# Shaping a nanobody against a bacterial HMA domain

The starting design was a 125-residue nanobody with no convincing modelled position on its target, the HMA (heavy-metal-associated) domain of a bacterial protein. All structures and outcomes described here were computed, and none was measured in an experiment.

Target sequence: MTKYTLVVDGMMCGMCESHVNDAVRKAFPVKKVTSSHSRKQTVVVAEEPIDEARLRQVIDATGYTVQSVSCEPYEKKGLFSWGK

Starting nanobody: EVQLVESGGGLVQPGGSLRLSCAASGVTGEIVTGGWFRQAPGKGREFVATHLSLDGEERTNYADSVKGRFTISRDNAGNSVYLQMNSLRAEDTAVYYCLFILYDKSGRGPFNNYWGQGTQVTVSS

A model of the two together, with the target as the first chain:
Amino acid sequence: MTKYTLVVDGMMCGMCESHVNDAVRKAFPVKKVTSSHSRKQTVVVAEEPIDEARLRQVIDATGYTVQSVSCEPYEKKGLFSWGK
Amino acid sequence: EVQLVESGGGLVQPGGSLRLSCAASGVTGEIVTGGWFRQAPGKGREFVATHLSLDGEERTNYADSVKGRFTISRDNAGNSVYLQMNSLRAEDTAVYYCLFILYDKSGRGPFNNYWGQGTQVTVSS
Repeated sequence: MTKYTLVVDGMMCGMCESHVNDAVRKAFPVKKVTSSHSRKQTVVVAEEPIDEARLRQVIDATGYTVQSVSCEPYEKKGLFSWGK
Repeated sequence: EVQLVESGGGLVQPGGSLRLSCAASGVTGEIVTGGWFRQAPGKGREFVATHLSLDGEERTNYADSVKGRFTISRDNAGNSVYLQMNSLRAEDTAVYYCLFILYDKSGRGPFNNYWGQGTQVTVSS
């Protein structure tokens, strides 16, 4: 899995966070998306790599600003710790 | 049913100006985002500008390629969004699509995206 961490400017409330999350879920087959207005951050976890330029465009369409995107390999720790 | 009507496209010389309009009818919720995207021949659809109004907060965004030349504005009463395009260049030639994002203020419904059919802008001498 791949984890994308986006710095997103302009989210001011919980409805702003829901707006960004909905936009990402509609556009991509993600495992998880969470947004925090206090941290200026959206985290996206996807099974398959997604196009960072398209991810940025999807969030820009909401009216919030993507300031940066980083990605890293992601593996859920709880699954790894079960009886292996 | 929500319907978007775009207007204001056309043929203009480099350095000229156009004003695009997009009006929504059949709106039963709150318009939280009005914006413009464009698609040039052989390219993908790209972001141009948005105006966001949500929870008393307002925000405008522009693509770097249009900053200082384009201005987005919104008529809250008329359910309309406008794009004033100045100092037009050949690379601004594209089909321009308006976008509205609606939120149902009477419920907890999702945000819904609505796209216009597009209006052609051609910048050529």

Residues are numbered sequentially along each chain, without an antibody numbering scheme. Each mutant was built on the best design so far, the incumbent, and compared with it.

## CDR3 and CDR1

P110K, in CDR3, left predicted binding to the target unchanged. Replacing a rigid proline with a flexible, positive lysine offered the chance of a salt bridge, but the lysine found no lasting partner on the target. The starting design remained the incumbent.

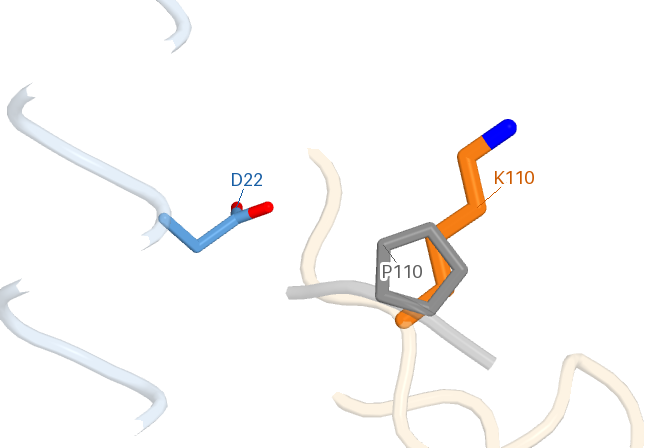
P110K near target D22, with the old side chain in gray, the new one in orange and the target in blue, as in all the close-ups. Here and below, any dashes link polar atoms that lie close in one sampled model; a bond that most other predictions lack is treated as absent in the text.

Relative to the incumbent, T33K/F111A made the predicted interaction weaker. This pair put a long, charged side chain in CDR1 and removed an aromatic ring from CDR3. Neither design docked reliably, so contacts could not explain the loss or assign it to one mutation. Both were dropped.

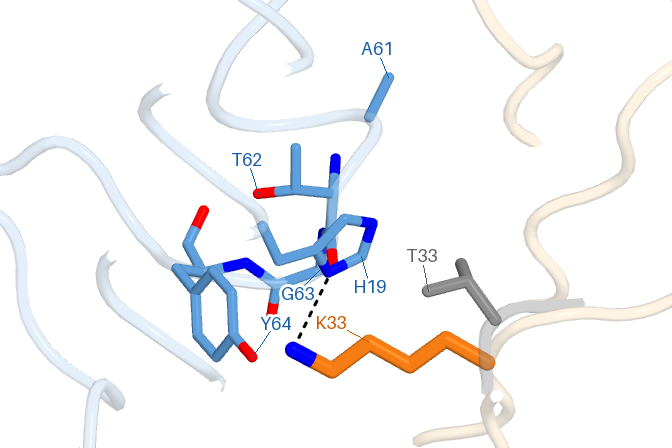
T33K beside target H19 and A61 through Y64.

Adding F111R to the binder was expected to make binding weaker, and it was not kept. Again there was no dependable pose to inspect, though two mutants lacking this phenylalanine had now fallen behind, hinting that the ring was useful.

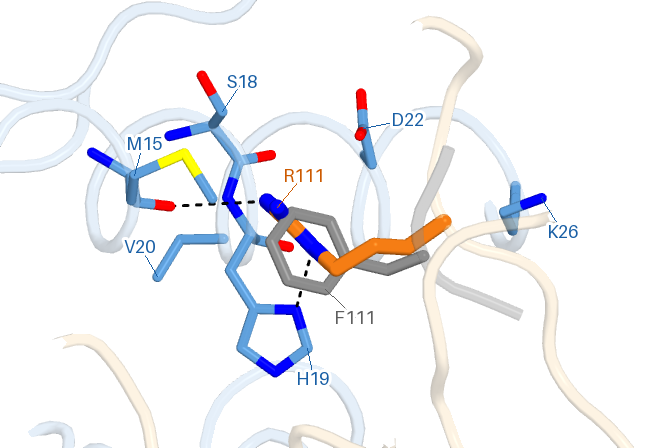
F111R among target residues including M15, H19, D22 and K26.

For the I101T mutant, the predicted strength of binding grew. The binder now took up a recognizable position, with T101 in CDR3 just grazing target H19. A smaller, more polar side chain may have been easier to accommodate beside that histidine, but so faint a contact explained little. This mutant became the incumbent.

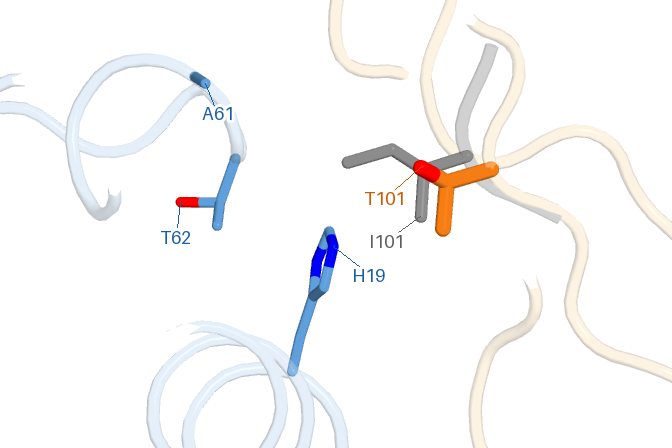
I101T with target H19, A61 and T62.

## CDR2 and the target's cysteines

The binder was next changed by L54I/D55L, and what followed for predicted binding was enhancement. Position 54 lay against target M15 and C16 with either side chain. At position 55, aspartate had only brushed target C13, whereas leucine packed against it. A hydrocarbon side chain plausibly suited this sulfur-rich patch better than a charged one, although the mutations were not separated here. Both were carried forward.

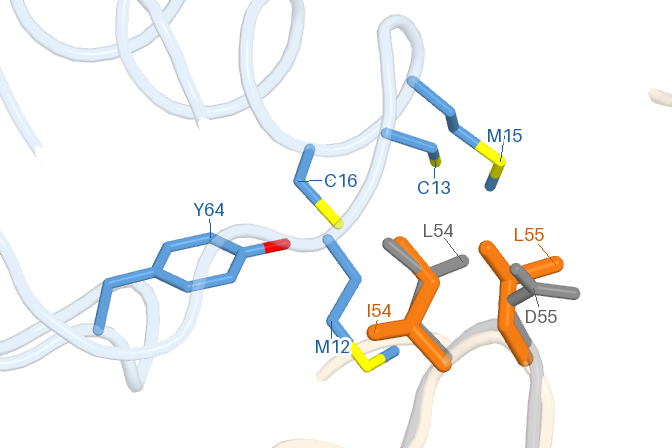
L54I/D55L with target M12, C13, M15, C16 and Y64.

## The base of CDR3

N113F strengthened predicted binding to the target. The asparagine had made no persistent contact, but the phenylalanine rested on target A23, K26 and A61. Small alanines and the hydrocarbon stem of a lysine make a natural seat for a ring.

The wider interface shifted too. Binder T33 gained a hydrogen bond to the backbone of target T62, and framework F37 met target Q57 while F47 lost Q57 and A61. Binder T50 traded a hydrogen bond to the A61 backbone for packing on G63. The benefit may therefore have included a better overall fit. N113F joined the incumbent.

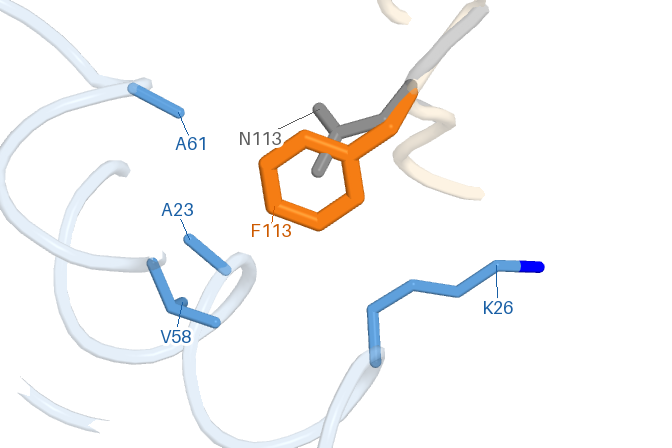
N113F with target A23, K26, V58 and A61, the old binder laid onto the new pose.

## CDR1, CDR2 and the loops around them

Relative to the incumbent, V32I/E57Y made the predicted interaction stronger. In CDR1, isoleucine kept the contact that valine had made with target H19. In CDR2, the glutamate had had no regular partner, whereas tyrosine packed on target G10, M12 and C16 and hydrogen-bonded to the G10 backbone. Tyrosine can cover a nonpolar patch while satisfying an exposed backbone group, which made it the likelier contributor, though it was never tested alone. Both mutations were kept.

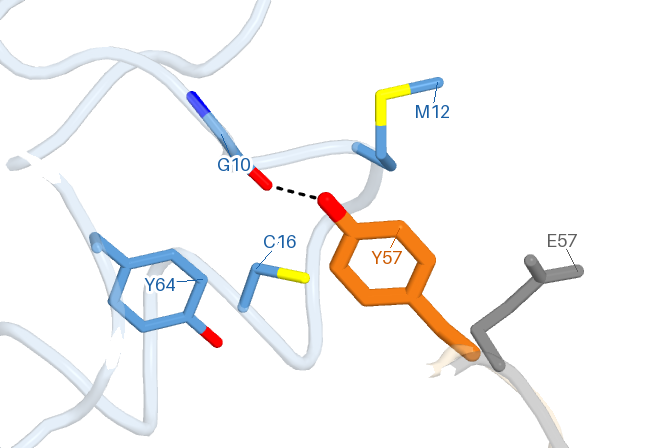
E57Y with target G10, M12, C16 and Y64.

Adding I54L, a return to the original residue, was expected to make binding no different. Isoleucine now lay on target M15 and H19, and leucine touched both as well as C16. The patch seemed to accept either branched shape, so I54 stayed.

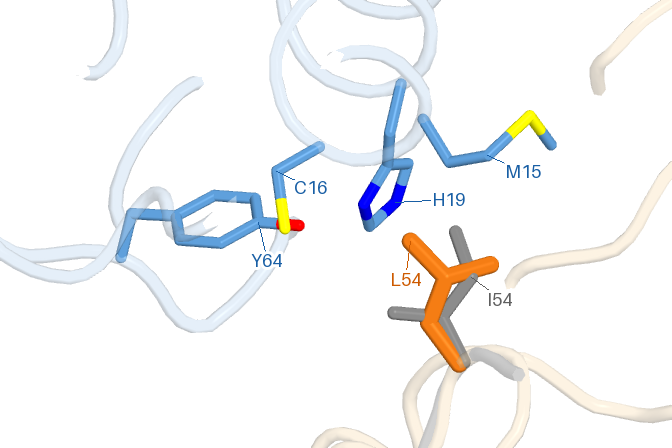
I54L with target M15, C16, H19 and Y64.

For the E30R mutant, the predicted strength of binding persisted. This reversed a charge in CDR1, but neither side chain engaged the target consistently, which probably explained the indifference. The incumbent kept E30.

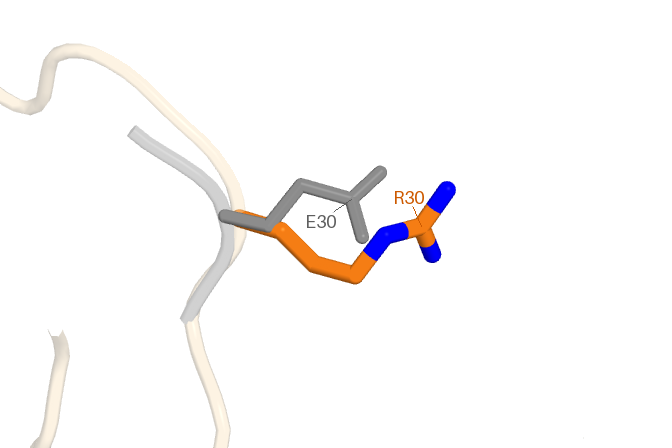
E30R, with no target residue close enough to be drawn.

The binder was then changed by K105S, with no net effect on predicted binding. Neither the long, positive lysine nor the small serine held a target contact from this part of CDR3. The mutation was set aside.

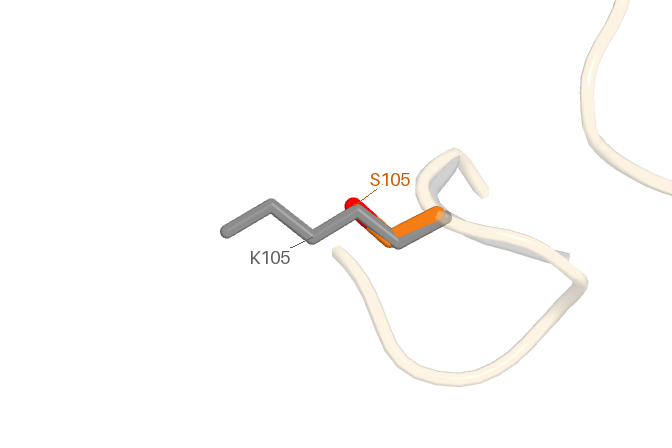
K105S, with no target residue near enough to show.

G34M/I54L left predicted binding essentially unchanged. Methionine added bulk to CDR1 but, like the glycine, formed no stable contact with the target. L54 again added C16 to its contacts with target M15 and H19, without evident benefit. Neither mutation was adopted.

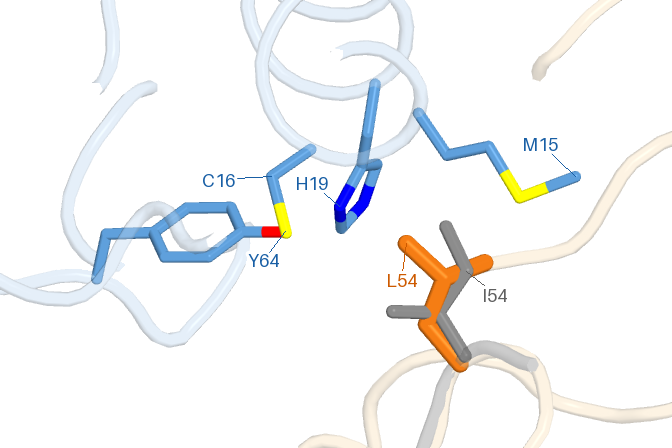
The I54L mutation of G34M/I54L, with target M15, C16, H19 and Y64.

## The H19 helix and the D9 strand

Relative to the incumbent, F111V made the predicted interaction much weaker. The phenylalanine had spanned target H19, D22 and A23 along one helix. Valine still touched D22 and A23 but fell short of H19, and binder I54 lost H19 too. Nonpolar character alone was apparently insufficient without the ring's reach. F111 stayed.

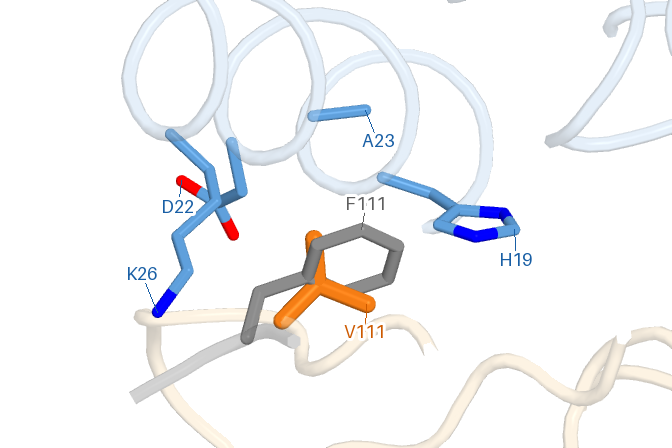
F111V with target H19, D22, A23 and K26.

Adding Y57F/R59V to CDR2 was expected to make binding far weaker. Without the hydroxyl, F57 lost the hydrogen bond to target G10 and packed on M12 and C13, leaving G10 and C16. R59 had formed a salt bridge with target D9, packed on G10, and hydrogen-bonded to T65 and the G63 backbone; valine merely skimmed G63. A new hydrogen bond from binder N61 to that backbone did not compensate. The lost polar contacts probably mattered, but their shares could not be separated. The pair was rejected.

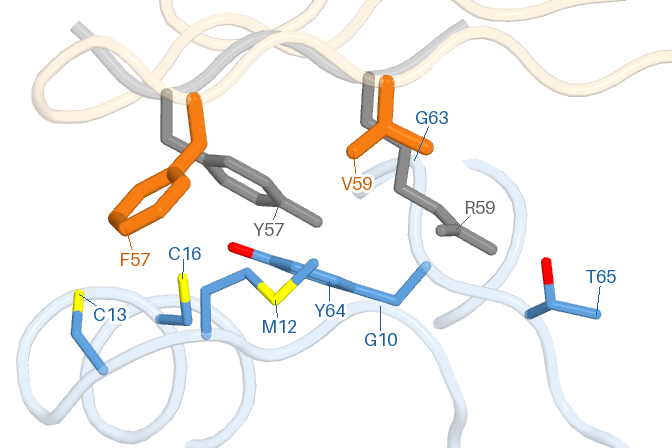
Y57F/R59V with target residues including G10, M12, C13, G63 and T65.

For the Y103W mutant, the predicted strength of binding shrank sharply. This CDR3 tyrosine had packed against target D22 and hydrogen-bonded to it. Tryptophan, bulkier and lacking the hydroxyl, lay on M15 instead. Binder I32 and I54 both lost target H19, and Y57 lost C16. I54 picked up C16, and binder R59 and N61 gained hydrogen bonds to the target backbone, but these apparently could not replace the hold on the helix. Y103 was retained.

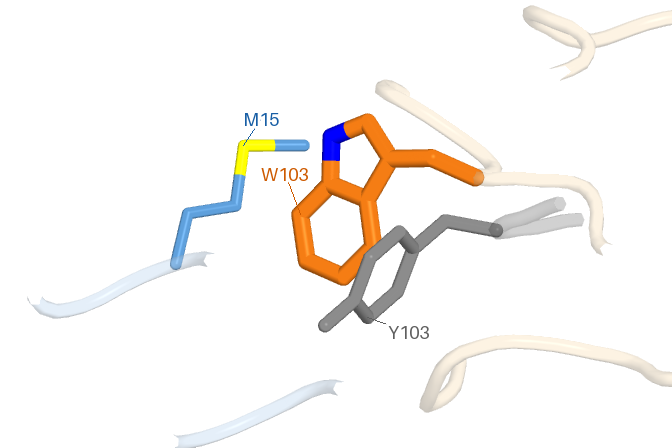
Y103W with target M15, the old binder laid onto the new pose.

The binder was changed by F111A, this time alone, and what followed for predicted binding was severe impairment. The ring's packing on target H19, D22 and A23 gave way to backbone hydrogen bonds with D22 and K26. Binder Y103 left D22 for M15, and I54 lost H19. New contacts from binder T101 to H19 and P110 to D22 did not rescue it. As with valine, losing the ring seemed to unsettle its neighbours, and the mutant was discarded.

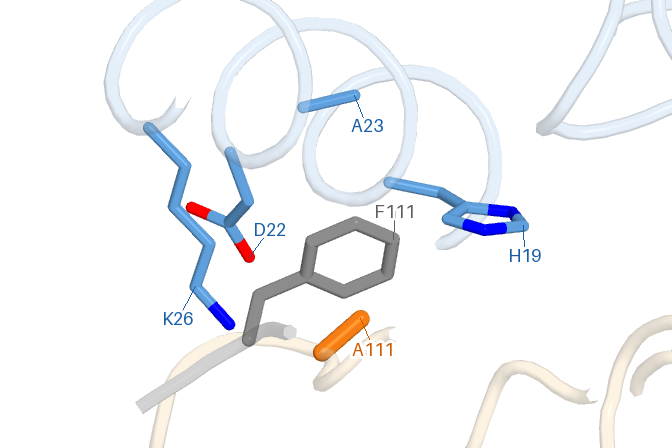
F111A with target H19, D22, A23 and K26.

R59D/T101S greatly weakened predicted binding, and the binder no longer docked reliably. Aspartate put a negative charge where arginine had paired with target D9, so repulsion and lost hydrogen bonds were plausible causes. T101 had only lightly touched target H19 and A61, but a contribution from the serine could not be excluded. Neither was kept.

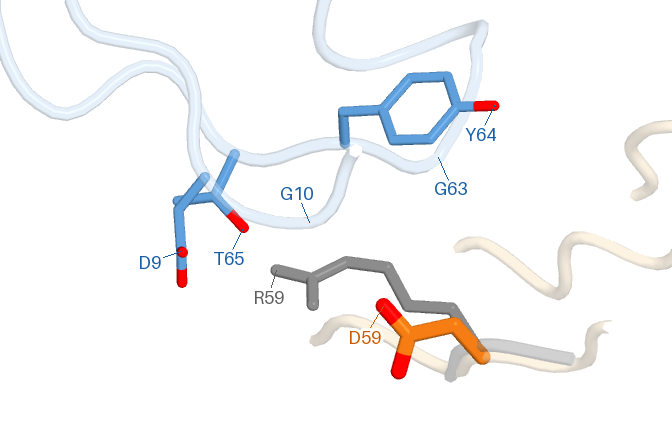
R59D with target D9, G10, G63, Y64 and T65, the mutant laid onto the earlier design's pose.

Relative to the incumbent, I54L/G107T made the predicted interaction weaker. L54 packed on target M15 and C16 but not H19, while position 107 in CDR3 stayed out of steady contact. Binder I32 lost H19 and Y103 lost D22, although T101 packed on H19 and R59 and N61 gained hydrogen bonds to the target backbone. Since I54L alone had been neutral, suspicion fell on G107T or the combination: replacing a flexible glycine may have reshaped the loop. The incumbent stood.

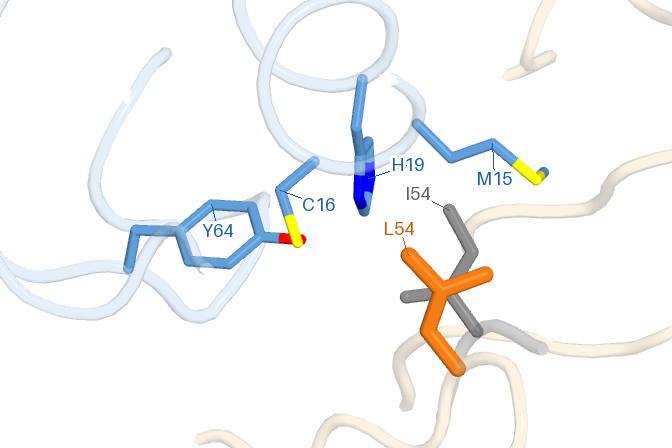
The I54L mutation of I54L/G107T, with target M15, C16, H19 and Y64.

## What this target wants

The best design carried V32I/L54I/D55L/E57Y/I101T/N113F. It had a confidently modelled interface and was predicted to bind far better than the start.

Final nanobody: EVQLVESGGGLVQPGGSLRLSCAASGVTGEIITGGWFRQAPGKGREFVATHLSILGYERTNYADSVKGRFTISRDNAGNSVYLQMNSLRAEDTAVYYCLFTLYDKSGRGPFNFYWGQGTQVTVSS

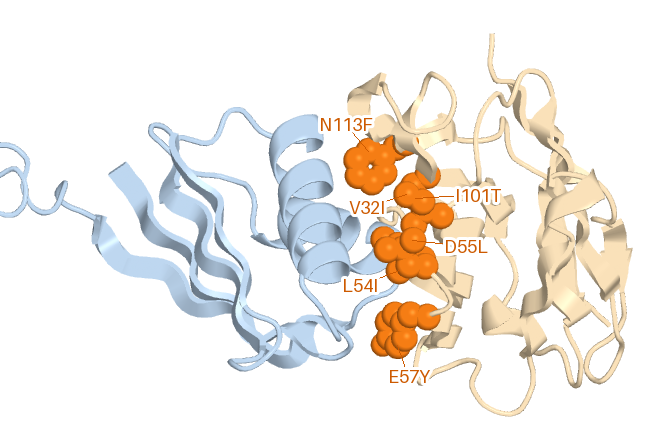
The final complex, with the target in pale blue, the binder in pale orange and side chains that differ from the start as orange spheres.

Along the target's H19 helix, the predictions favored aromatic side chains from CDR3: F111 across H19, D22 and A23, Y103 hydrogen-bonded to D22, and F113 bridging A23 and K26 to A61. Binder I32 also covered H19, and threonine was preferred to isoleucine at 101. Nearby, binder F37, F47 and L99 packed on the target's Q57 to A61 stretch, and T33 bonded to the T62 backbone.

In CDR2, they favored branched nonpolar residues at 54 and 55, both of which ended up against target M15. The neighbouring loop and strands suited side chains that could pack and hydrogen-bond: tyrosine at 57 for target G10, M12 and C16, and arginine at 59 for D9, G63 and T65. Evidence for these positions came mostly from paired mutations.

The predictions argued against shrinking or charging F111, enlarging Y103 to tryptophan, stripping the polar groups from 57 and 59 together, and probably placing an acid opposite target D9 or replacing G107. Mutations at binder positions 30, 34, 105 and 110, whose new side chains found no steady partner, offered no predicted gain.